# Tuning a minibinder against the toxin RelE

The target is the addiction module toxin RelE, from Bacillota.

Target sequence: MNRVDHQYFFDVDLPRIEGEFGDDMVFDEFLDCLDKAVHEIMKDPANEGASLTRPPLAPTYRKKKFHSMRRPPQGKKADMRLVYRCDIATNTLYVFGVGKRQPYKVDDIYEILNPRTPI

Starting binder sequence: NEQEEEEVEEMAKYSPETIRQLNYLMKQLIAQGKSLEEIFAALEASDLSPEGREALAFIRSVKERHGYKEAGDFLYYIGLLHLKVRRRRRRQ

Here is the predicted structure of the unmutated complex.
């Protein structure tokens, strides 16, 4: 499956998340978890993740929940969201953005992605 | 991983502007639907600086060492190396 990342994925999202974690080992572990999440979507793009429900990201994009650490404490809810769409006609995964789910905060991933130029 | 750290060290030898320009050009060619072979052919035919040509040769060696076939997966990996180079520079 082809992969196309949004311009801001590397320029905005990953540096922001790096700053939020602050520790290189924590950030590198997040990167491994992110890579796993992307590959899970690529293996089963029709069934992975869930549709988003609120405009403007709905109905175009889907979300995949994932943990920023390999062995999260039992019962801990997934802290990260990967927002994406798949184009079946071209067999392409469009990675729109990634970030922490932080309800009611200005740096919540959905607050960041809502004004972002569509891909 | 030790291989990735060596690649970060090698990429750090090139100016940030050179790496950004190559990444930008590769992204443009991916958006046009070009394959990895077509991307390298186009960049090698373009008017790159001597440093740009050396950086491109390094980028090609990464592609060959890891056996990348898909342009999007490869550009993601190159992007990760570049991010880690920028991290290294901030901490010096």
């Amino acid at each position: 499956m082809n992969r196309v990342d949004h311009q801001y994925f590397f320029d905005v999202d990953l540096p922001r998340i790096e700053g939020e974690f602050g520790d290189d080992m924590v950030f590198d572990e997040f990167l491994d978890c992110l890579d796993k999440a992307v590959h899970e979507i690529m293996k089963d793009p029709a069934n992975e993740g869930a549709s988003l429900t609120r405009p403007p990201l709905a109905p175009t994009y889907r979300k995949k929940k994932f943990h920023s650490m390999r062995r999260p404490p039992q019962g801990k809810k997934a802290d990260m969201r990967l927002v994406y769409r798949c184009d079946i006609a071209t067999n392409t995964l469009y990675v729109f953005g990634v970030g922490k789910r932080q309800p009611y905060k200005v740096d919540d991933i959905y607050e960041i992605l809502n004004p972002r130029t569509p891909i | 991983n030790e291989q990735e750290e060596e690649e970060v060290e090698e990429m750090a030898k090139y100016s940030p502007e050179t790496i950004r320009q190559l990444n930008y050009l590769m992204k443009q060619l991916i958006a046009q639907g070009k394959s990895l072979e077509e991307i390298f052919a186009a960049l090698e035919a373009s008017d790159l600086s001597p440093e740009g040509r050396e950086a491109l040769a390094f980028i090609r060696s990464v592609k060959e060492r890891h056996g990348y076939k898909e342009a999007g997966d490869f550009l993601y990996y190159i992007g990760l190396l570049h991010l880690k180079v920028r991290r290294r520079r901030r901490r010096q």

All structures and binding changes here are computer predictions, not lab measurements.

## Helix 2 and the target's first strand

Would mutating the binder's Ile30 to Asn disrupt binding? No, predicted binding improves greatly. On helix 2, isoleucine only grazes target Val4, whereas asparagine's amide hydrogen-bonds to target Asn2 and the Arg3 backbone. Binder Gly72 also gains a backbone hydrogen bond to target Asn2. This mutant becomes the template, the design that further mutations build on.

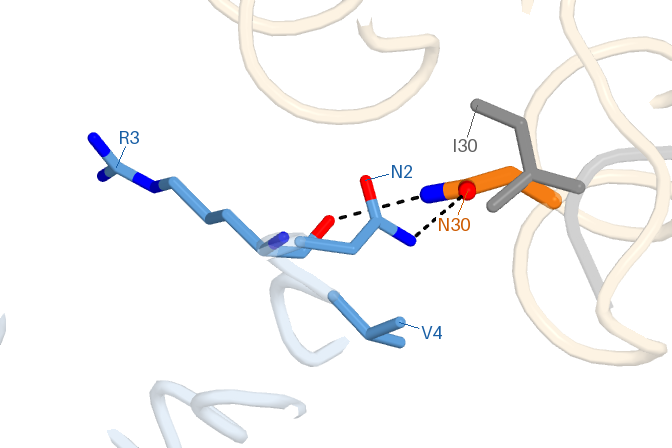
Ile30 to Asn beside target Asn2, Arg3 and Val4, with the old side chain gray, the new one orange and the target's residues blue. These views use one predicted model apiece and draw its polar contacts as dashes; only those that persist from model to model count as bonds in the text.

Keep, cut or indifferent: Pro16 to Asp with Lys27 to Gln? Keep; modelled binding improves, making this the template. Position 16 has no lasting contact either way, while position 27 shifts from brushing target Phe10 to brushing Val4 and Asp5. Helix 2 may sit better, since binder Arg20, Tyr24 and Ala31 now rest against target Asp11, Gln7 and Val4, respectively.

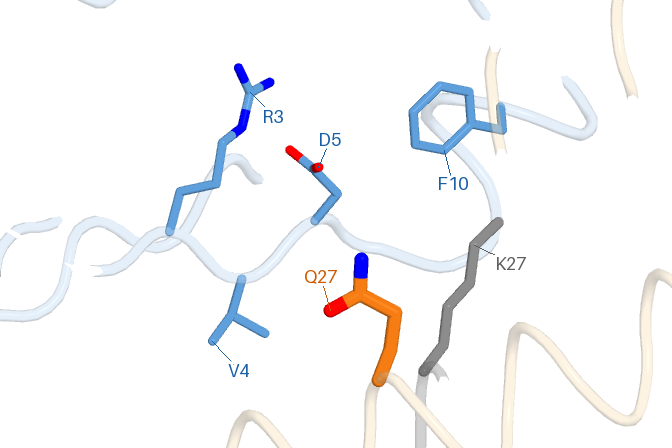
Lys27 to Gln near target Arg3, Val4, Asp5 and Phe10.

## Helices 2 and 5 around target Asn2 and Phe10

What should we expect from Asn23 to Met, Asp73 to Lys, Tyr76 to Phe and Gly79 to Asn? Much weaker predicted binding. Positions 23 and 73 stay clear of the target, Phe76 retains tyrosine's contacts, and Asn79 settles against target Phe10. The cost may lie on helix 2: although Gln27 gains a hydrogen bond, Arg20 and Tyr24 lose their packing, and Asn30 releases target Asn2.

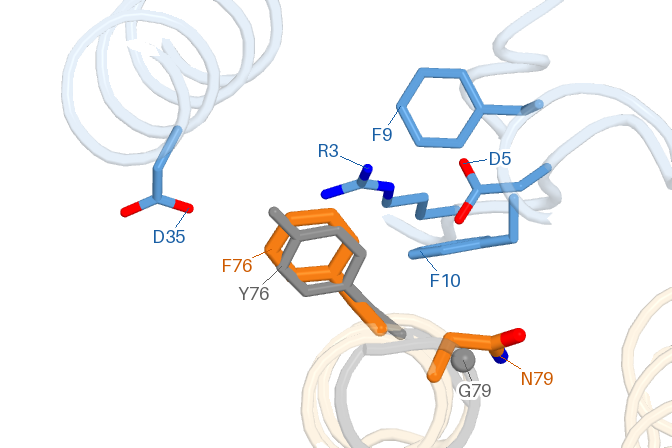
Tyr76 to Phe and Gly79 to Asn among target Arg3, Asp5, Phe9, Phe10 and Asp35.

Would Tyr24 to Lys, Gly72 to Tyr, Arg90 to Asn and Arg91 to Lys help or hurt? They are predicted to hurt badly. The original residues engage target Gln7, Asn2, Glu18 and Asp24, respectively. The mutant cannot be placed reliably on RelE, so there are no new contacts to explain the loss.

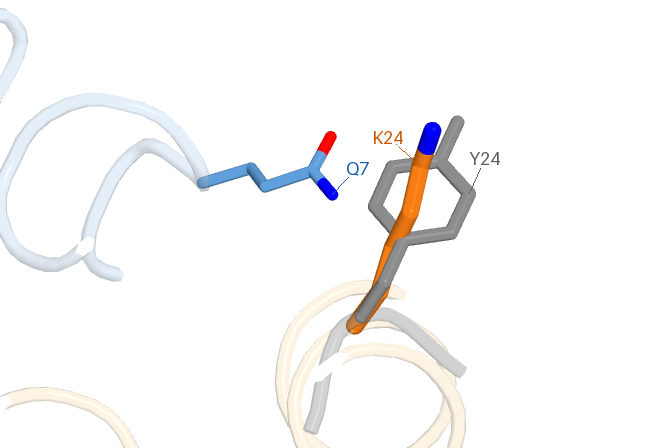
Tyr24 to Lys near target Gln7, with the mutant overlaid on the template's pose.

Would Asn23 to Phe, Glu70 to Leu, Ala71 to Pro and Arg91 to Lys disrupt binding? No, they enhance predicted binding and give us a new template. Phe23 lays its ring against target Phe10, which asparagine did not engage. Leu70, in a loop, now skims target Met1 and Asn2, Pro71 fits more closely against that Asn2, and Lys91 preserves the salt bridge to target Asp24. Together, these apparently outweigh lost contacts with target Val4 and Asp11.

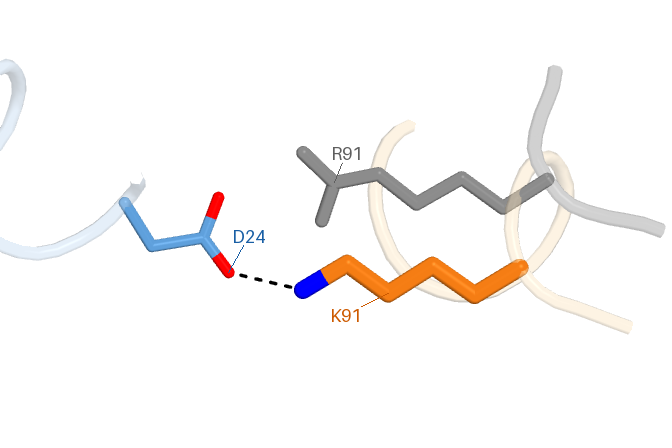
Arg91 to Lys beside target Asp24.

What's the call on Phe23 to Gly, Asn30 to Ala, Pro71 to Ala and Lys91 to Arg? Cut; computed binding falls sharply. Gly23 has no side chain to offer target Phe10, Ala30 cannot form asparagine's hydrogen bonds, and Ala71 hardly reaches target Asn2. Arg91 still pairs with target Asp24, so the other mutations are likelier causes.

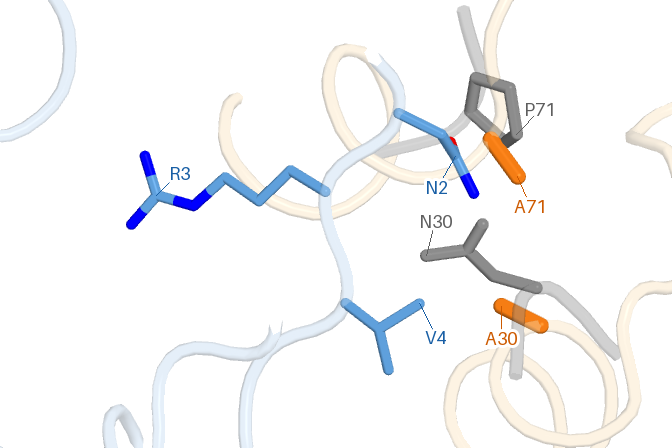
Asn30 to Ala and Pro71 to Ala near target Asn2, Arg3 and Val4.

What is the expected effect of Gly72 to Pro, Leu75 to Phe, Tyr76 to Leu and Lys91 to Arg? A large predicted loss. Pro72 meets target Arg3 and Met42 but forfeits glycine's backbone bond to target Asn2. Leu76 keeps target Phe10 while trading Arg3 and Phe9 for Asp35. Phe75 makes only light contact, and Arg91 switches from target Asp24 to Glu18. Helix 5 seems to fit differently, and new bonds from binder Gln27 do not compensate.

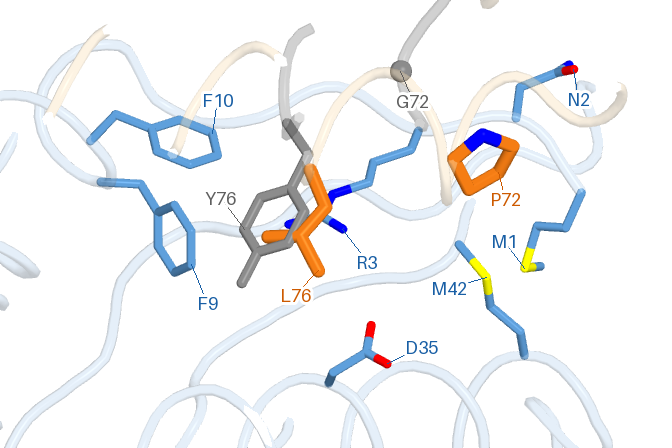
Tyr76 to Leu and Gly72 to Pro among target residues including Asn2, Arg3, Phe9 and Phe10.

## The hydrophobic contacts and the acidic patch

Would Ala31 to Leu with Lys91 to Glu help or hurt? Neither, really, in the prediction. The larger Leu31 makes fuller contact with target Val4, while Glu91 replaces a salt bridge with a like charge near target Asp24. The effects may cancel, or both may be small. The template stays.

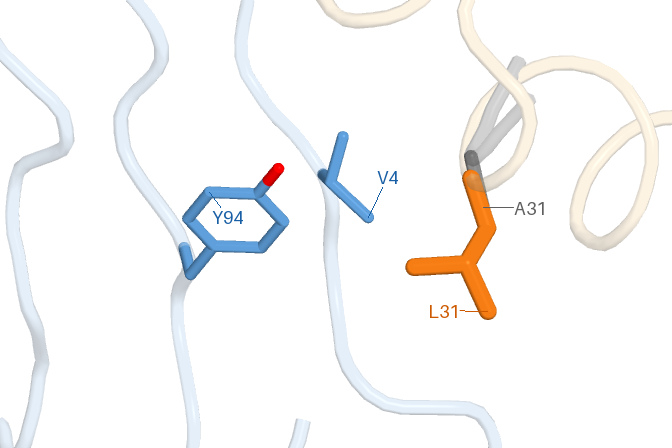
Ala31 to Leu beside target Val4 and Tyr94.

Would Leu80 to Arg disrupt binding? No, modelled binding looks undisturbed, and the template keeps leucine. On helix 5, leucine lies against target Phe10 and Leu31. Arginine retains the Leu31 contact and forms a salt bridge with target Asp35, plausibly repaying the loss of Phe10.

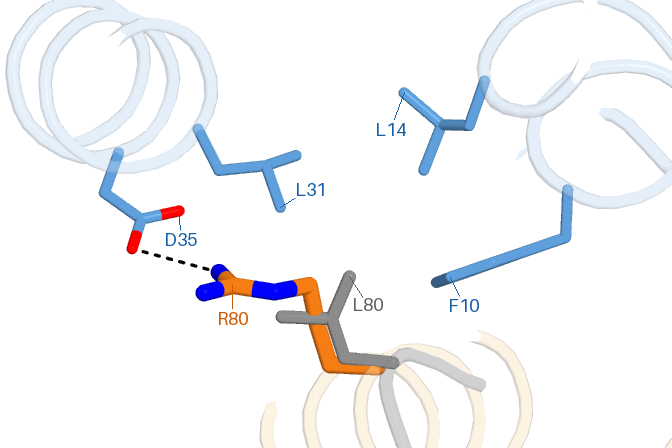
Leu80 to Arg among target Phe10, Leu14, Leu31 and Asp35.

Keep, cut or indifferent: Leu70 to Phe, Pro71 to Ala, Tyr76 to Ala and Arg87 to Gln? Cut; predicted binding worsens. Phe70 loses touch with the target, Ala71 loosens on target Asn2, and Ala76 cannot cover target Arg3, Phe9 and Phe10 as the ring did. Neutral Gln87 hydrogen-bonds to target Glu18 but gives up salt bridges to Glu18, Asp24 and Asp28, though binder Lys84 picks up the last.

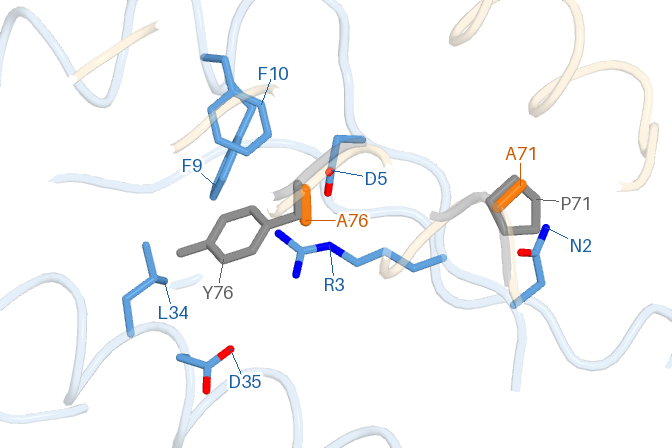
Tyr76 to Ala and Pro71 to Ala near target residues including Asn2, Arg3, Phe9 and Phe10.

## Both ends of the interface

What should Asn30 to Leu do to binding? It is expected to diminish it. Leucine leans on target Val4 but cannot hydrogen-bond to Asn2 or the Arg3 backbone, and binder Leu80 slips off target Phe10. Because leucine and asparagine are similar in size, this lone mutation suggests that the amide is what matters.

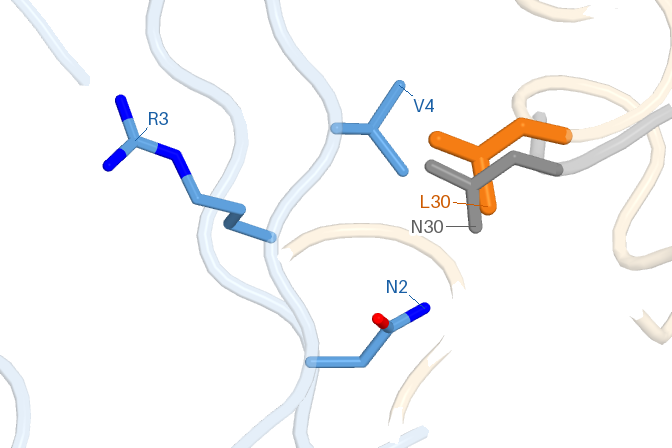
Asn30 to Leu beside target Asn2, Arg3 and Val4.

Would Phe23 to Glu, Pro71 to His, Gly72 to Tyr and Arg87 to Pro help or hurt? Hurt, severely, according to the prediction. The old residues hold target Phe10, Asn2 and the acidic patch around Asp24, while the mutant yields no trustworthy complex. A charge facing a hydrophobic ring, a crowded glycine site and a proline within helix 5 are all possible causes.

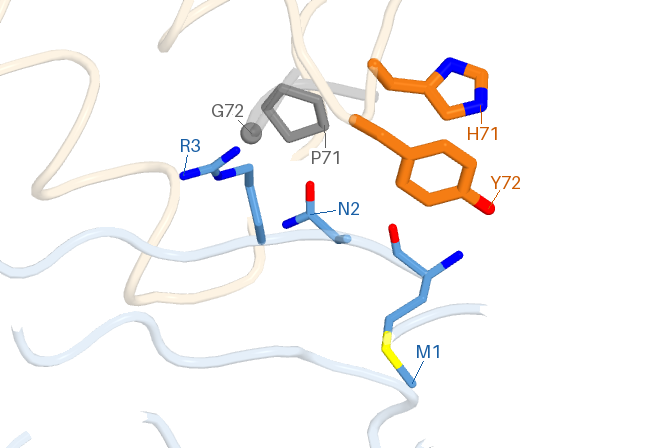
Gly72 to Tyr and Pro71 to His near target Met1, Asn2 and Arg3, with the mutant overlaid on the template's pose.

Would Leu80 to Gly with Arg87 to Lys disrupt binding? Yes, computed binding weakens. Glycine gives up leucine's packing against target Phe10 and Leu31 and may loosen the helix. Lys87 keeps salt bridges to target Glu18 and Asp24 but misses Asp28. Either mutation could be responsible.

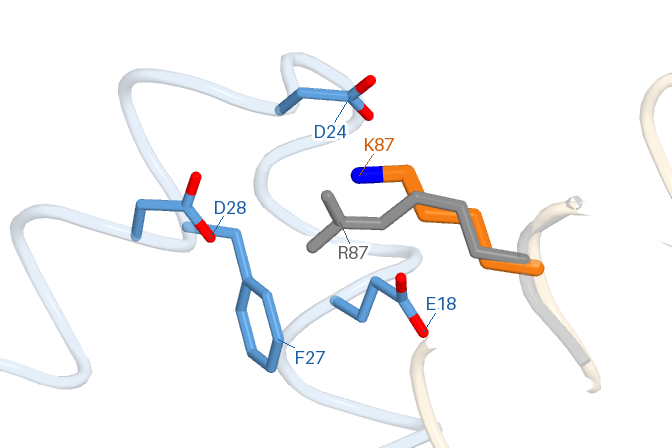
Arg87 to Lys among target Glu18, Asp24, Phe27 and Asp28.

## Along the target's N-terminal segment

What's the call on Gln27 to Asn? Indifferent; predicted binding is flat, so glutamine stays. Glutamine skims target Asp5, His6, Gln7 and Phe10, while the shorter asparagine hydrogen-bonds to the Asp5 backbone. That bond may do little more than replace one with water.

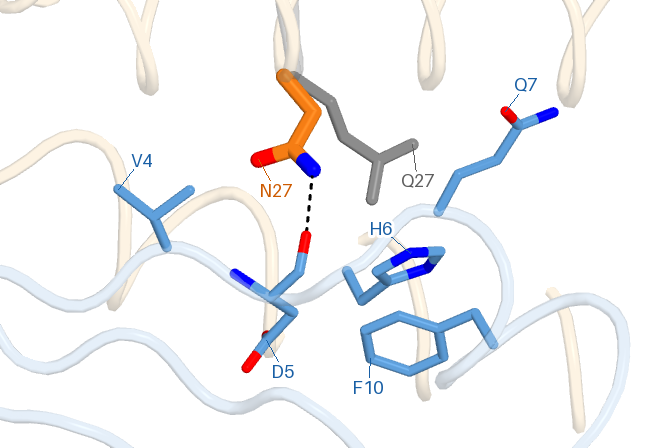
Gln27 to Asn near target Val4, Asp5, His6, Gln7 and Phe10.

What is the expected effect of Asp73 to Gln? Essentially none is predicted, and the template is unchanged. Aspartate sits at the fringe of target Asn2 and Arg3, while glutamine hydrogen-bonds to the backbone of target Met1. Chain ends are often mobile, which could limit that bond's value.

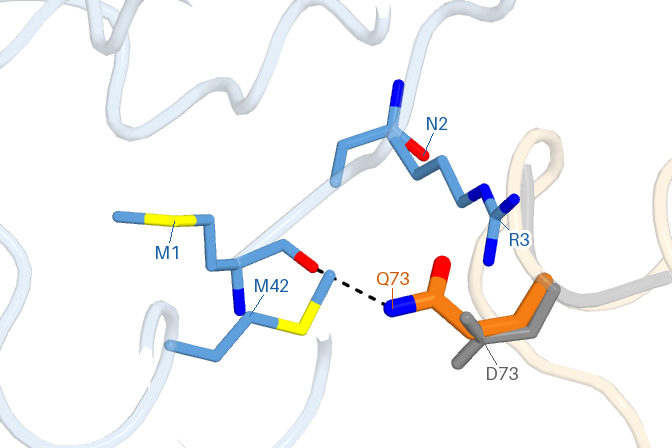
Asp73 to Gln near target Met1, Asn2, Arg3 and Met42.

Would Asn30 to Tyr with Ala31 to Val help or hurt? Hurt, with a steep drop in modelled binding. Both new side chains press against target Val4, and Tyr30 still bonds to the target's Arg3 backbone. However, target Asn2 loses its hydrogen bonds to binder positions 30 and 72 and its packing with binder Pro71. The added bulk probably pries this cluster apart.

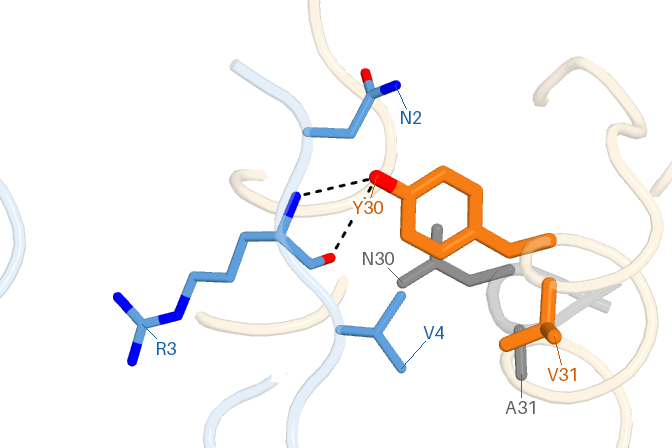
Asn30 to Tyr and Ala31 to Val beside target Asn2, Arg3 and Val4.

Would Pro71 to Val disrupt binding? No, predicted binding holds level, and proline remains in the template. Valine touches target Asn2 more lightly, while binder Leu83 gains contact with target Phe10. Proline's snug fit at the start of helix 5 therefore seems dispensable.

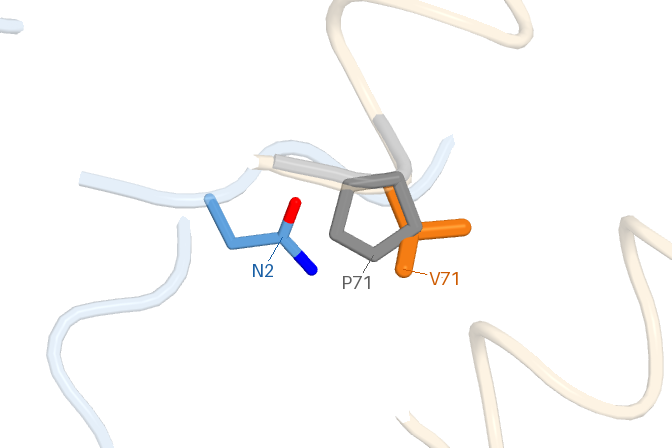
Pro71 to Val beside target Asn2.

Keep, cut or indifferent: Phe23 to Tyr with Asp73 to Glu? Indifferent; computed binding is about the same, so neither carries forward. Tyr23 meets target Phe10 just as phenylalanine does, and Glu73 stays peripheral, brushing target Arg3. Both mutations largely preserve the original chemistry.

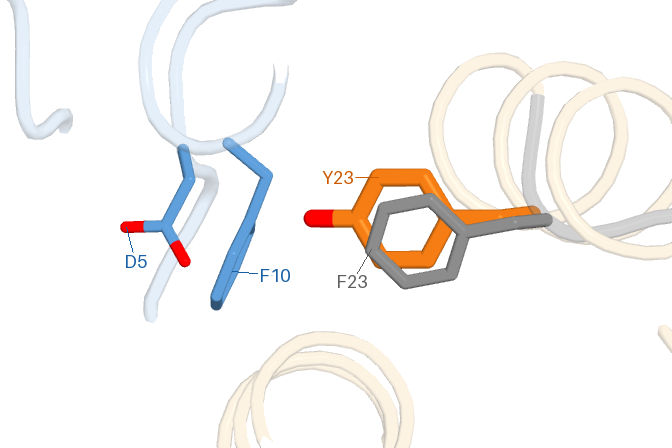
Phe23 to Tyr near target Asp5 and Phe10.

## The whole interface

The best design is the standing template, predicted to bind far better than the start. It carries Pro16 to Asp, Asn23 to Phe, Lys27 to Gln, Ile30 to Asn, Glu70 to Leu, Ala71 to Pro and Arg91 to Lys.

Final binder sequence: NEQEEEEVEEMAKYSDETIRQLFYLMQQLNAQGKSLEEIFAALEASDLSPEGREALAFIRSVKERHGYKLPGDFLYYIGLLHLKVRRRRRKQ

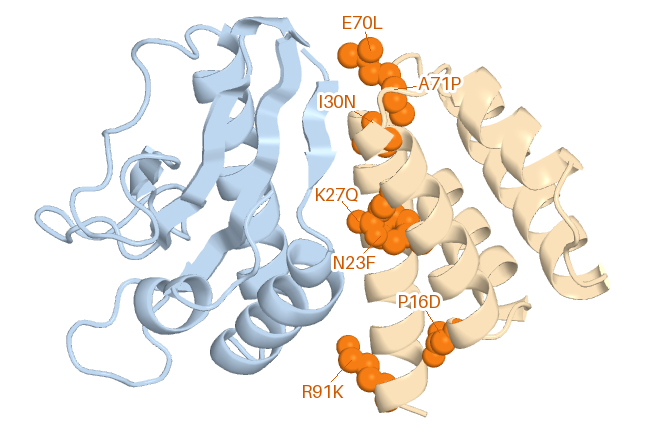
The final complex, with the target pale blue, the binder pale orange and side chains that differ from the start as orange spheres.

The predictions most clearly favor asparagine at binder position 30, hydrogen-bonding to target Asn2 and the Arg3 backbone. They also favor glycine at 72, whose backbone holds the same Asn2, although its replacements only appear alongside other mutations.

Around target Phe10, the favored binder has aromatic rings at 23 and 76, again judging from combined mutations, and a substantial side chain at 80, either leucine or arginine. Binder Tyr24 and Leu83 extend the packing to target Gln7 and Leu14. Positive charges at binder positions 87, 90 and 91 face target Glu18, Asp24 and Asp28, with Arg87 spanning the patch and position 91 apparently more forgiving.

Binder positions 27, 71 and 73 tolerate some change, but extra hydrogen bonds from 27 or 73 bring no predicted gain. The predictions argue against hydrophobic or bulky residues at 30, and against combinations that replace Gly72, shrink the side chains around target Phe10 or remove the charge at 87.